Redesigning a nanobody against a phage head-tail connector protein

The target is a phage gp6-like head-tail connector protein from Bacillales: MNSDIITDELLEEFKDRMKISHSAEDESLKKLLFESYEELQDMCGEFSLETSVTGKGLVMERSRYVYNDATEFFEANFKTALMRLGFKNYLATRGISDGGEEV

The starting nanobody, numbered sequentially along its chain, is: QVQLQESGGGLVQPGGSLRLSCAASGSISGFNGVGWYRQVPGKERELVATILGDSTTYFADSARGRFTISRGNAKNTVYLQMNNLKPEDTAVYYCWSALNFNFTEETWGQGTQVTVSS

Predicted starting complex, target first:
Amino acid sequence: MNSDIITDELLEEFKDRMKISHSAEDESLKKLLFESYEELQDMCGEFSLETSVTGKGLVMERSRYVYNDATEFFEANFKTALMRLGFKNYLATRGISDGGEEV
Amino acid sequence: QVQLQESGGGLVQPGGSLRLSCAASGSISGFNGVGWYRQVPGKERELVATILGDSTTYFADSARGRFTISRGNAKNTVYLQMNNLKPEDTAVYYCWSALNFNFTEETWGQGTQVTVSS
Repeated sequence: MNSDIITDELLEEFKDRMKISHSAEDESLKKLLFESYEELQDMCGEFSLETSVTGKGLVMERSRYVYNDATEFFEANFKTALMRLGFKNYLATRGISDGGEEV
Repeated sequence: QVQLQESGGGLVQPGGSLRLSCAASGSISGFNGVGWYRQVPGKERELVATILGDSTTYFADSARGRFTISRGNAKNTVYLQMNNLKPEDTAVYYCWSALNFNFTEETWGQGTQVTVSS
């Protein structure tokens, strides 16, 4: 487990989204964010939390779903975002230029 | 596993058109991506076009504006319509599909030759 990847800034941003104002859960929330990052990279391919706005957002959304005992709904609710992240990462790992149309 | 078979390749003059077909041995409606790569001898395969599960399409810069990609009725067939063909489009064209979100469970067809020459 690499805690350097989950920065204090990311944790603070996540806590703000969750309306958590205490520090009692900070260690478990960092672990949750890291597990979400690892799961999303397994699911969608590797990405950087520092450069992937979509990837970072999905890490926080998966973490919110898990925190609220709603994990079984995450994939279905974010299927399009997951698929598009995965394709973008696929192209990047193969060094492929993308010329597709997106709305 | 699903198997892919390409057809529709052949010899065509510059400026001509070809329609490639890819038939799957089973349903591809659950796949996250289906599309086409091409390979010139001595070079690596390059992506030409992809249609994603939500019907979003992607094209390589060299194909954009000249090629279109579509699904058949039963979602076990994918077509690549190639217009205004150029000698540089000469290659073996492979149908390709991927099942999962990270596009690592790939399936490839056997390839069909497209030759653009006067």

All the structures and binding outcomes here come from prediction rather than measurement.

Trial 1 introduces N32->D, Y58->Q, F103->L and E106->Y into the starting nanobody, and predicted binding weakens. In CDR1, D32 trades contact with the target's M83 for a salt bridge to K79. Q58 in CDR2 and L103 in CDR3 keep their predecessors' contacts, including the target's F87. But Y106 loses the glutamate's hydrogen bond to Y90 and salt bridge to R94, and the pose shifts. The new charge pair may not make up for those losses.

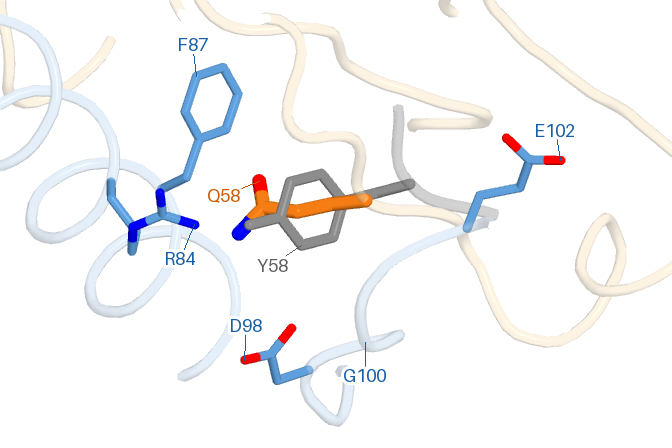
Y58->Q near the target's R84, F87 and D98, with the old side chain gray, the new one orange and target residues blue. Each close-up shows one of several predicted models, with close polar atoms joined by dashes; some don't hold up in repeat predictions, and the text doesn't count them.

In trial 2, the variant with G53->P, T56->N, F59->V and F103->L is predicted to bind worse. Proline adds contact with the target's M83, but N56 loses threonine's hydrogen bond to R84, and V59 only skims the target. L103 reaches F87 and Y90 but misses G86. A glycine in a helix leaves a hollow, which leucine may cover less well than a broad phenylalanine ring.

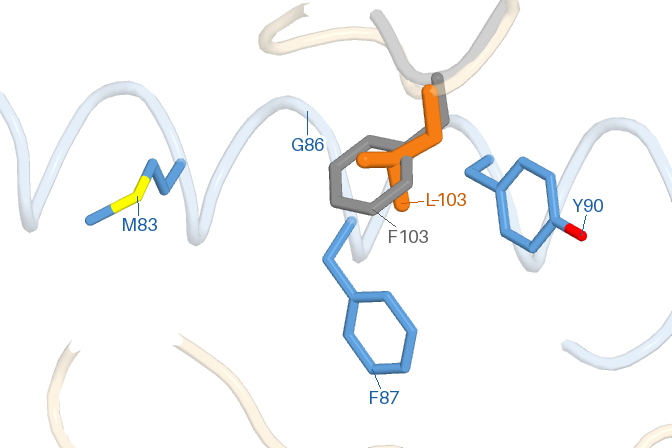
F103->L beside the target's M83, G86, F87 and Y90.

Trial 3 combines L52->F, D54->E, Y58->D and F103->M, a set predicted to be neutral for binding. The pose shifts. F52 extends its contacts to the target's T80 and R84, D58 moves from F87 to L91, and flexible M103 keeps G86, F87 and Y90 while adding M83. Meanwhile, the salt bridges from binder positions 54 and 106 both disappear. Wider nonpolar contact plausibly offsets them. The starting design remains the best so far.

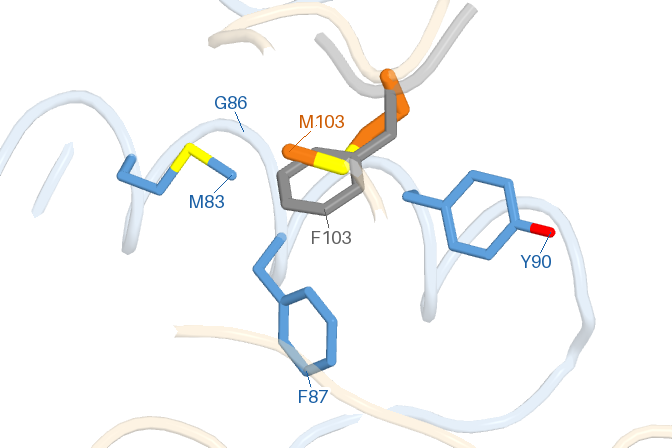
F103->M with the target's M83, G86, F87 and Y90.

Trial 4 makes L52->F, Y58->N, F59->W and N102->I, and the estimated affinity is lower than that of the starting design. The pose shifts again, with F52 adding the target's R84, W59 settling against F87 and L91, and N58 leaving F87 for a backbone bond to E101. In CDR3, I102 keeps contact with C44 but loses asparagine's hydrogen bonds to the backbone of D42 and M43. The gains in CDR2 may come at the cost of seating CDR3 properly.

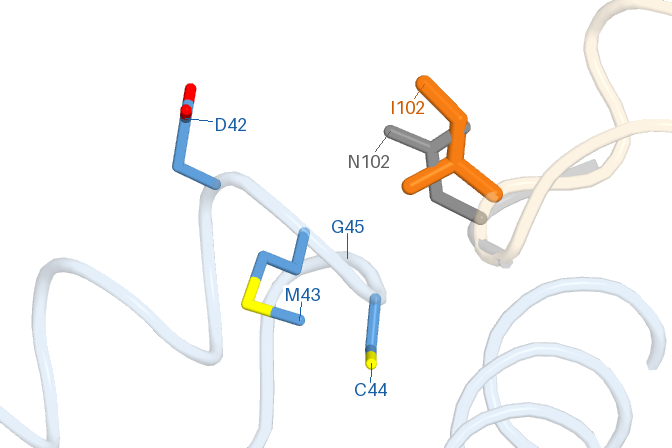
N102->I next to the target's D42, M43 and C44.

With T56->S and N100->G in trial 5, the binder appears in the prediction to bind more tightly. Serine keeps the hydroxyl and the hydrogen bond to the target's R84, and the binder's Y58 gains a bond to the backbone of S97. Binder position 100 has no steady contact before or after. Glycine might help CDR3 bend into place, though the two effects cannot be separated. Both replacements carry forward as the best design so far.

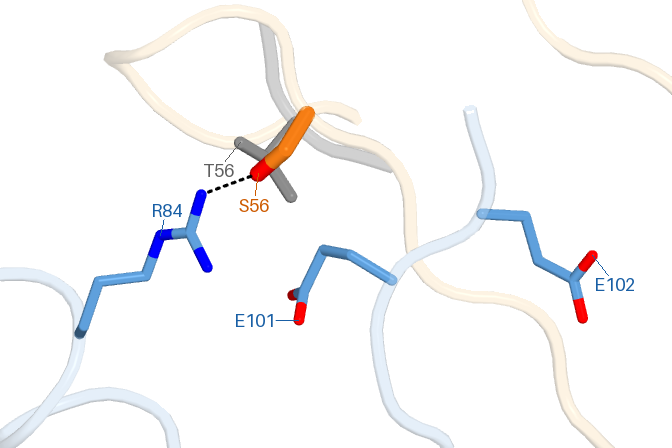
T56->S near the target's R84, E101 and E102.

When trial 6 puts T50->R, L52->F, G53->F and F101->Y into that design, predicted binding falls sharply and no reliable complex emerges. The three CDR2 replacements add bulk facing the target's M83 and F87. In CDR3, F101 had nestled among the target's M43, C44, E75, K79, L82 and M83, where an added hydroxyl may be hard to accommodate. Crowding in either place could be responsible.

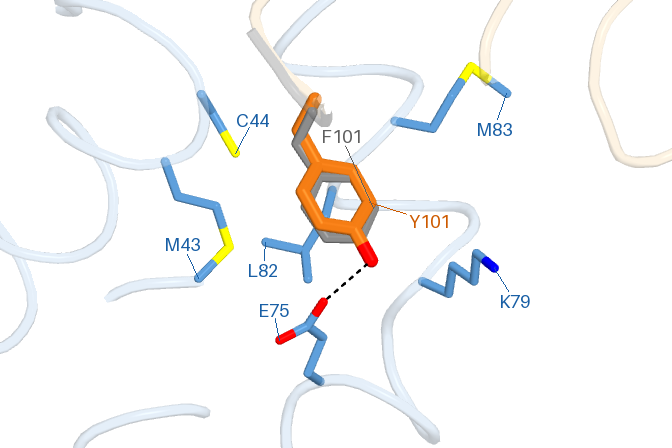
F101->Y among the target's M43, C44, E75, K79, L82 and M83.

The N32->G and F101->S variant of trial 7 is expected to bind worse than the best design so far. G32 only grazes the target's M83. S101 makes a hydrogen bond to the backbone of M43 but gives up all of the ring's packing. One polar bond is probably poor payment for vacating a largely greasy pocket.

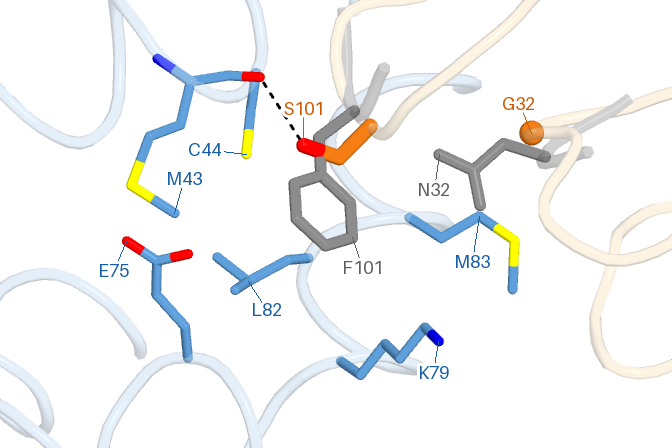
F101->S and N32->G, with the target's M43, K79, L82 and M83.

In trial 8, N32->D, L52->F, G53->V and S56->D together are predicted to be strongly unfavorable. F52 keeps leucine's contacts and V53 gains the target's M83, while D32 mostly lets go of it. D56 loses the hydrogen bond to R84, and the binder's neighboring D54 loses its salt bridge to the same arginine. Extra negative charge near R84 therefore yields no new pairing, perhaps because the altered loop sits differently.

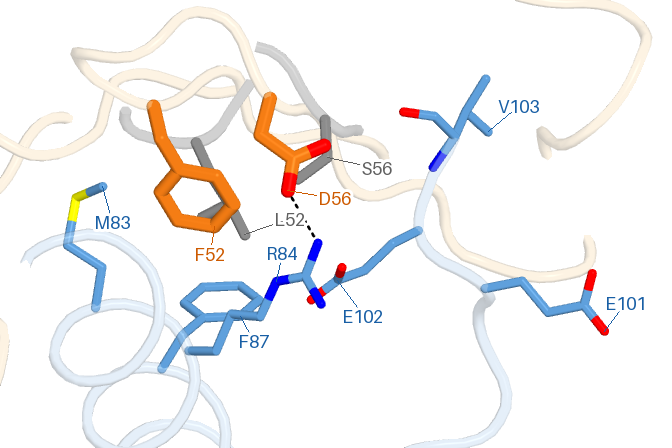
L52->F and S56->D near the target's M83, R84 and F87.

Trial 9 brings F31->L, N32->Q, N102->S and E105->P, and the estimated affinity is higher than that of the best design so far. Q32 still lies against the target's M83. S102 drops the bond to D42 but keeps the backbone bond to M43 and the contact with C44. Positions 31 and 105 have no steady target contact in either form. The binder's T104 now meets Y90, while Y58 loses its bond to S97. Proline may stiffen CDR3 in a useful shape, but no one replacement can take the credit. All four carry forward.

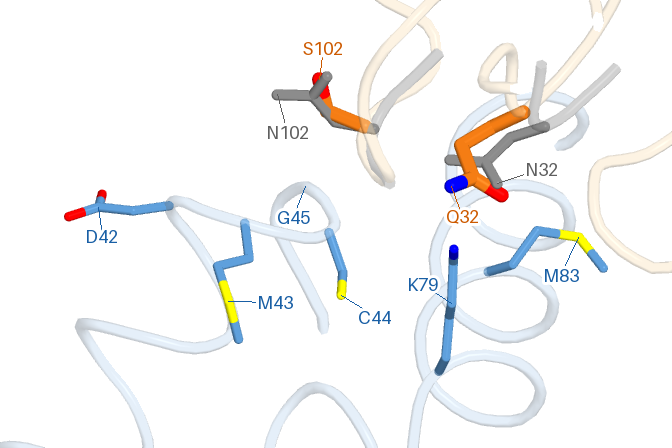
N102->S and N32->Q with the target's D42, M43, C44 and M83.

With Y58->E, F59->I, F101->G and S102->L in trial 10, the modelled binder appears to hold far less tightly, and it cannot be placed with confidence. Y58 had covered the target's F87, L91 and G100, with F59 at the fringe. Glycine removes the ring from the M43 and L82 pocket, and leucine adds bulk beside C44. Stripping aromatic contact from both loops is a likely cause.

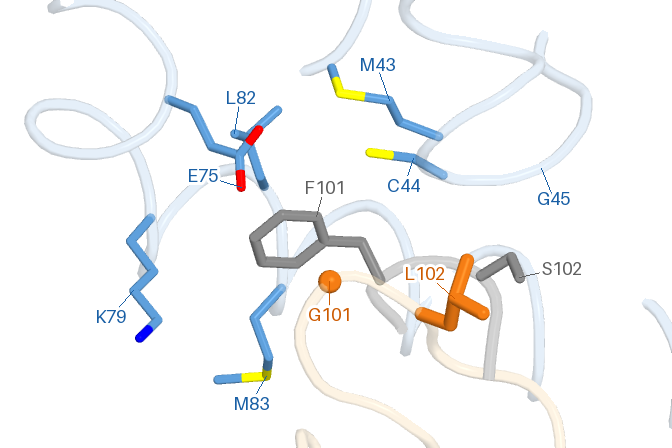
F101->G and S102->L laid onto the earlier design's pose, near the target's M43, C44 and L82.

When S56->V, T57->A, L99->K and S102->T are introduced in trial 11, predicted binding is greatly weakened. T102 keeps serine's contacts, and binder position 99 stays clear of the target. The visible changes center on CDR2: V56 loses its light touch on the target's R84, A57 moves against F87, and D54 loses both M83 and its salt bridge to R84. The framework's L47 also leaves F87. Removing two adjacent hydroxyls may reshape this loop.

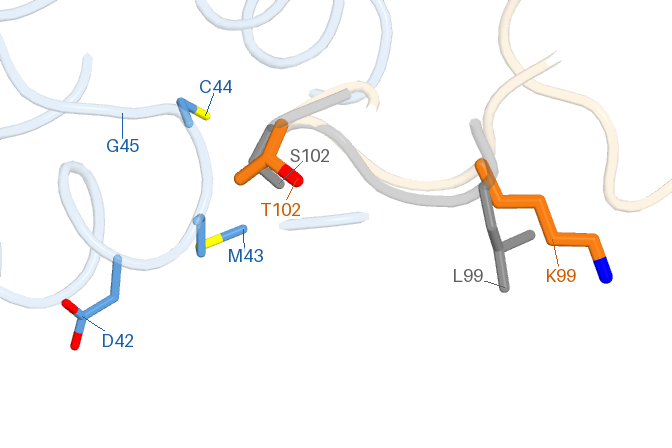
S102->T and L99->K, with the target's D42, M43, C44 and G45.

The F101->Q and T104->W variant in trial 12 is predicted to bind far worse, with no dependable pose. Glutamine offers a polar amide to the pocket that held the phenyl ring, while tryptophan puts a large ring where a small threonine met the target's Y90. Either could unseat CDR3.

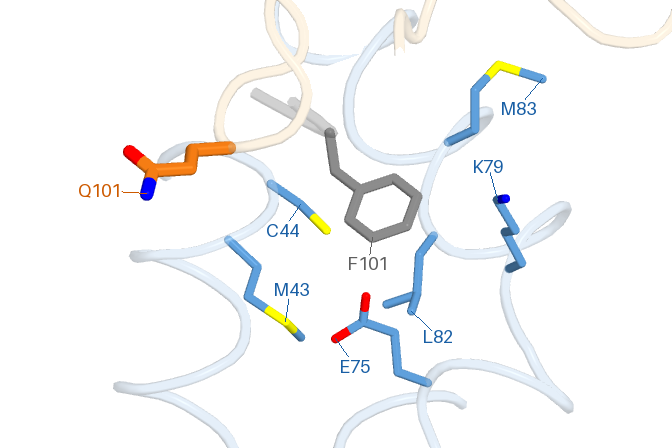
F101->Q laid onto the earlier design's pose, among the target's M43, K79, L82 and M83.

Trial 13's S56->K, T57->V, F103->L and E106->R are computed to be highly unfavorable, and the binder's position is again uncertain. E106 had bonded to the target's Y90 and R94, and S56 had sat near R84, so both new positive charges would face arginines. Repulsion is a reasonable guess, possibly compounded by losing the F103 ring along the helix.

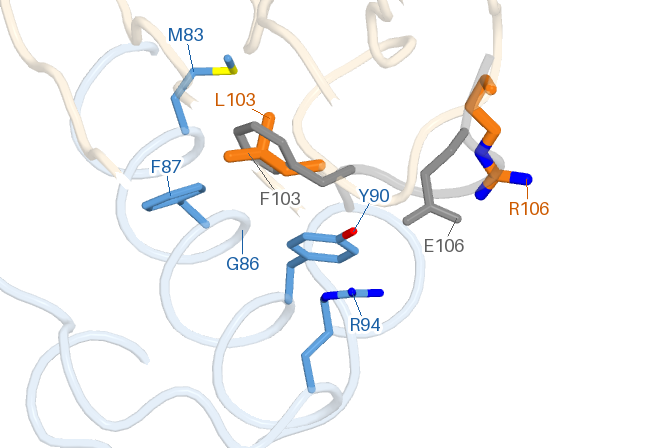
F103->L and E106->R near the target's F87, Y90 and R94.

For L52->Q, D54->F, W96->M and F101->M in trial 14, estimated affinity is far below that of the best design so far, and the prediction settles on no trustworthy arrangement. L52 had supplied nonpolar contact with the target's M83 and F87, D54 a charge for R84, W96 a hydrogen bond to Y90, and F101 a ring for the pocket. With all four changed, the result says little about any one.

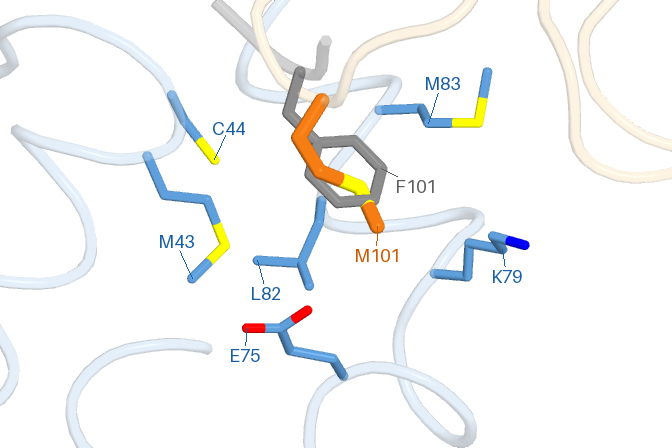
F101->M among the target's M43, K79, L82 and M83.

With T50->Y and T57->I in trial 15, the binder appears much weaker in the prediction. Y50 touches the target's F87, as threonine did, but the binder's L47 loses that contact. I57 gives up a faint contact with the target's E101 to V103 strand. Tyrosine may crowd out L47, although these modest changes hardly explain so large a drop.

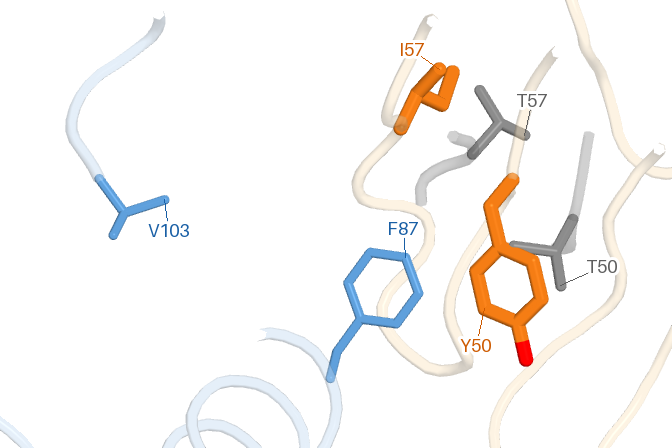
T57->I and T50->Y with the target's F87 and V103.

When Q32->F and Y58->W enter the best design so far in trial 16, predicted binding is weakened. F32 adds the target's K79 to its M83 contact. W58 keeps F87 and L91 but exchanges the target's G100 for I96, and the framework's R64 loses its hydrogen bond to the backbone of G99. The larger ring may displace that stretch of the target.

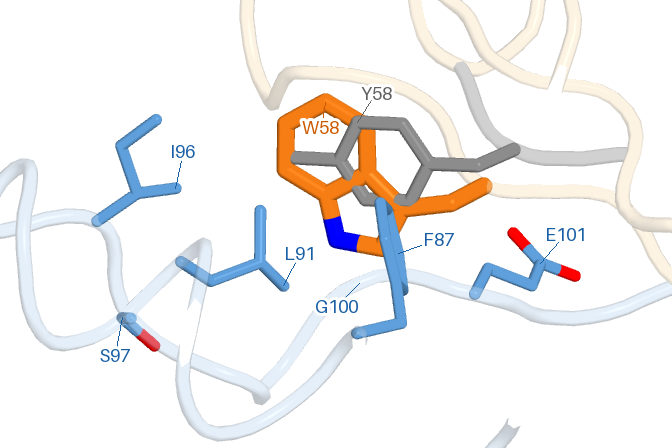
Y58->W beside the target's F87, L91, I96 and G100.

In trial 17, the variant with L52->Y, Y58->R, F59->W and F101->W is expected to bind much worse. Y52 keeps leucine's partners, and W59 makes no steady contact. R58 gains a salt bridge to the target's D98 but leaves L91 and G100, while W101 stays in the pocket but loses E75. Despite new framework contacts with I96 and S97, the binder's Y37, D54 and R64 lose their bonds to Y90, R84 and G99. The bulkier side chains seem to disturb the fit widely.

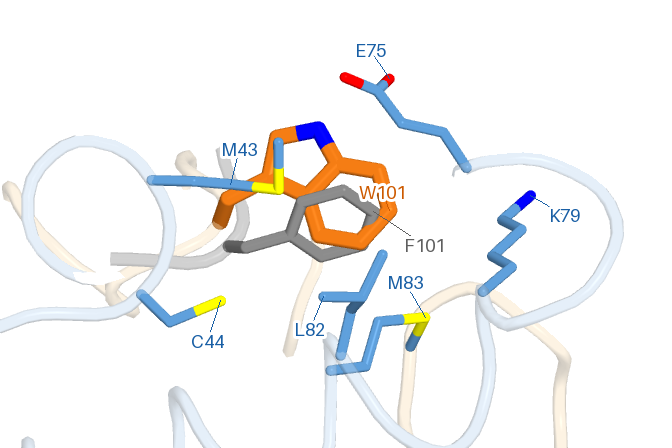
F101->W among the target's M43, E75, K79, L82 and M83.

Trial 18 pairs T57->S with Y58->V, which is predicted to be very unfavorable. S57 brushes only the target's E101, and V58 keeps F87 but no longer reaches L91 or G100. The binder's Y37 gains contact with I96, but it and R64 lose their hydrogen bonds to Y90 and G99. Tyrosine's reach may help hold the target's tail in place, though every variant that changes T57 also fares much worse.

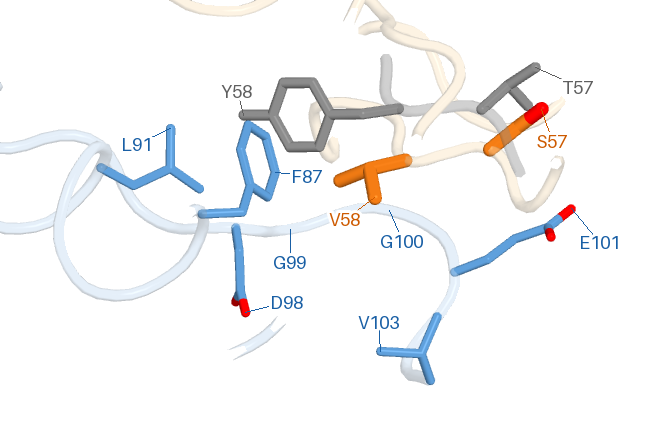
Y58->V and T57->S near the target's F87, L91, G100 and E101.

The best design overall comes from trial 9 and carries F31->L, N32->Q, T56->S, N100->G, N102->S and E105->P. It has a confidently modelled interface and is predicted to bind far better than the start.

Its sequence is: QVQLQESGGGLVQPGGSLRLSCAASGSISGLQGVGWYRQVPGKERELVATILGDSSTYFADSARGRFTISRGNAKNTVYLQMNNLKPEDTAVYYCWSALGFSFTPETWGQGTQVTVSS

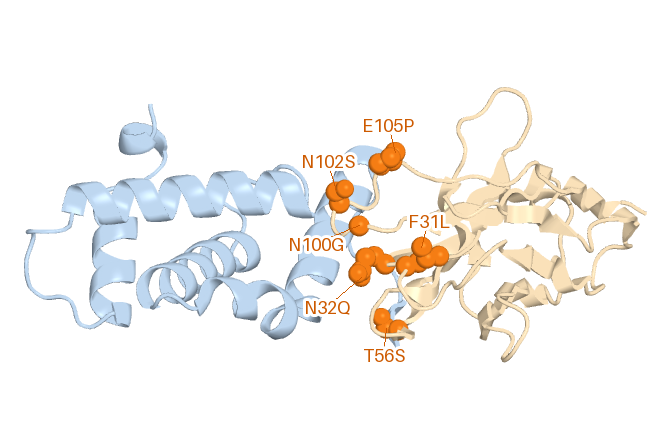
The whole final complex, with the target pale blue, the binder pale orange and side chains that differ from the start as orange spheres.

The predictions favor a binder that covers the target's helical face at M83, G86, F87 and Y90 and fills the pocket around M43, K79 and L82. That pocket appears to want phenylalanine at binder position 101: every variant that replaces it fares worse, though always with other changes alongside. The helix suits nonpolar L47 and L52, a compact T50 and phenylalanine at 103, where methionine is tolerated in one combination. Y58 spans F87 and L91, and a small polar residue at 102 suits the backbone bond to M43.

Around that core, the favored design gives Y90 hydrogen bonds from Y37, W96 and E106, and pairs D54 and E106 with the target's R84 and R94, although one variant loses both salt bridges at no net predicted cost. The modelled gains come from sets of mostly modest replacements at the edges that leave this core intact. The predictions argue against emptying or overfilling the pocket, piling bulk into CDR2, disturbing T57, and pointing positive charges at the target's arginines.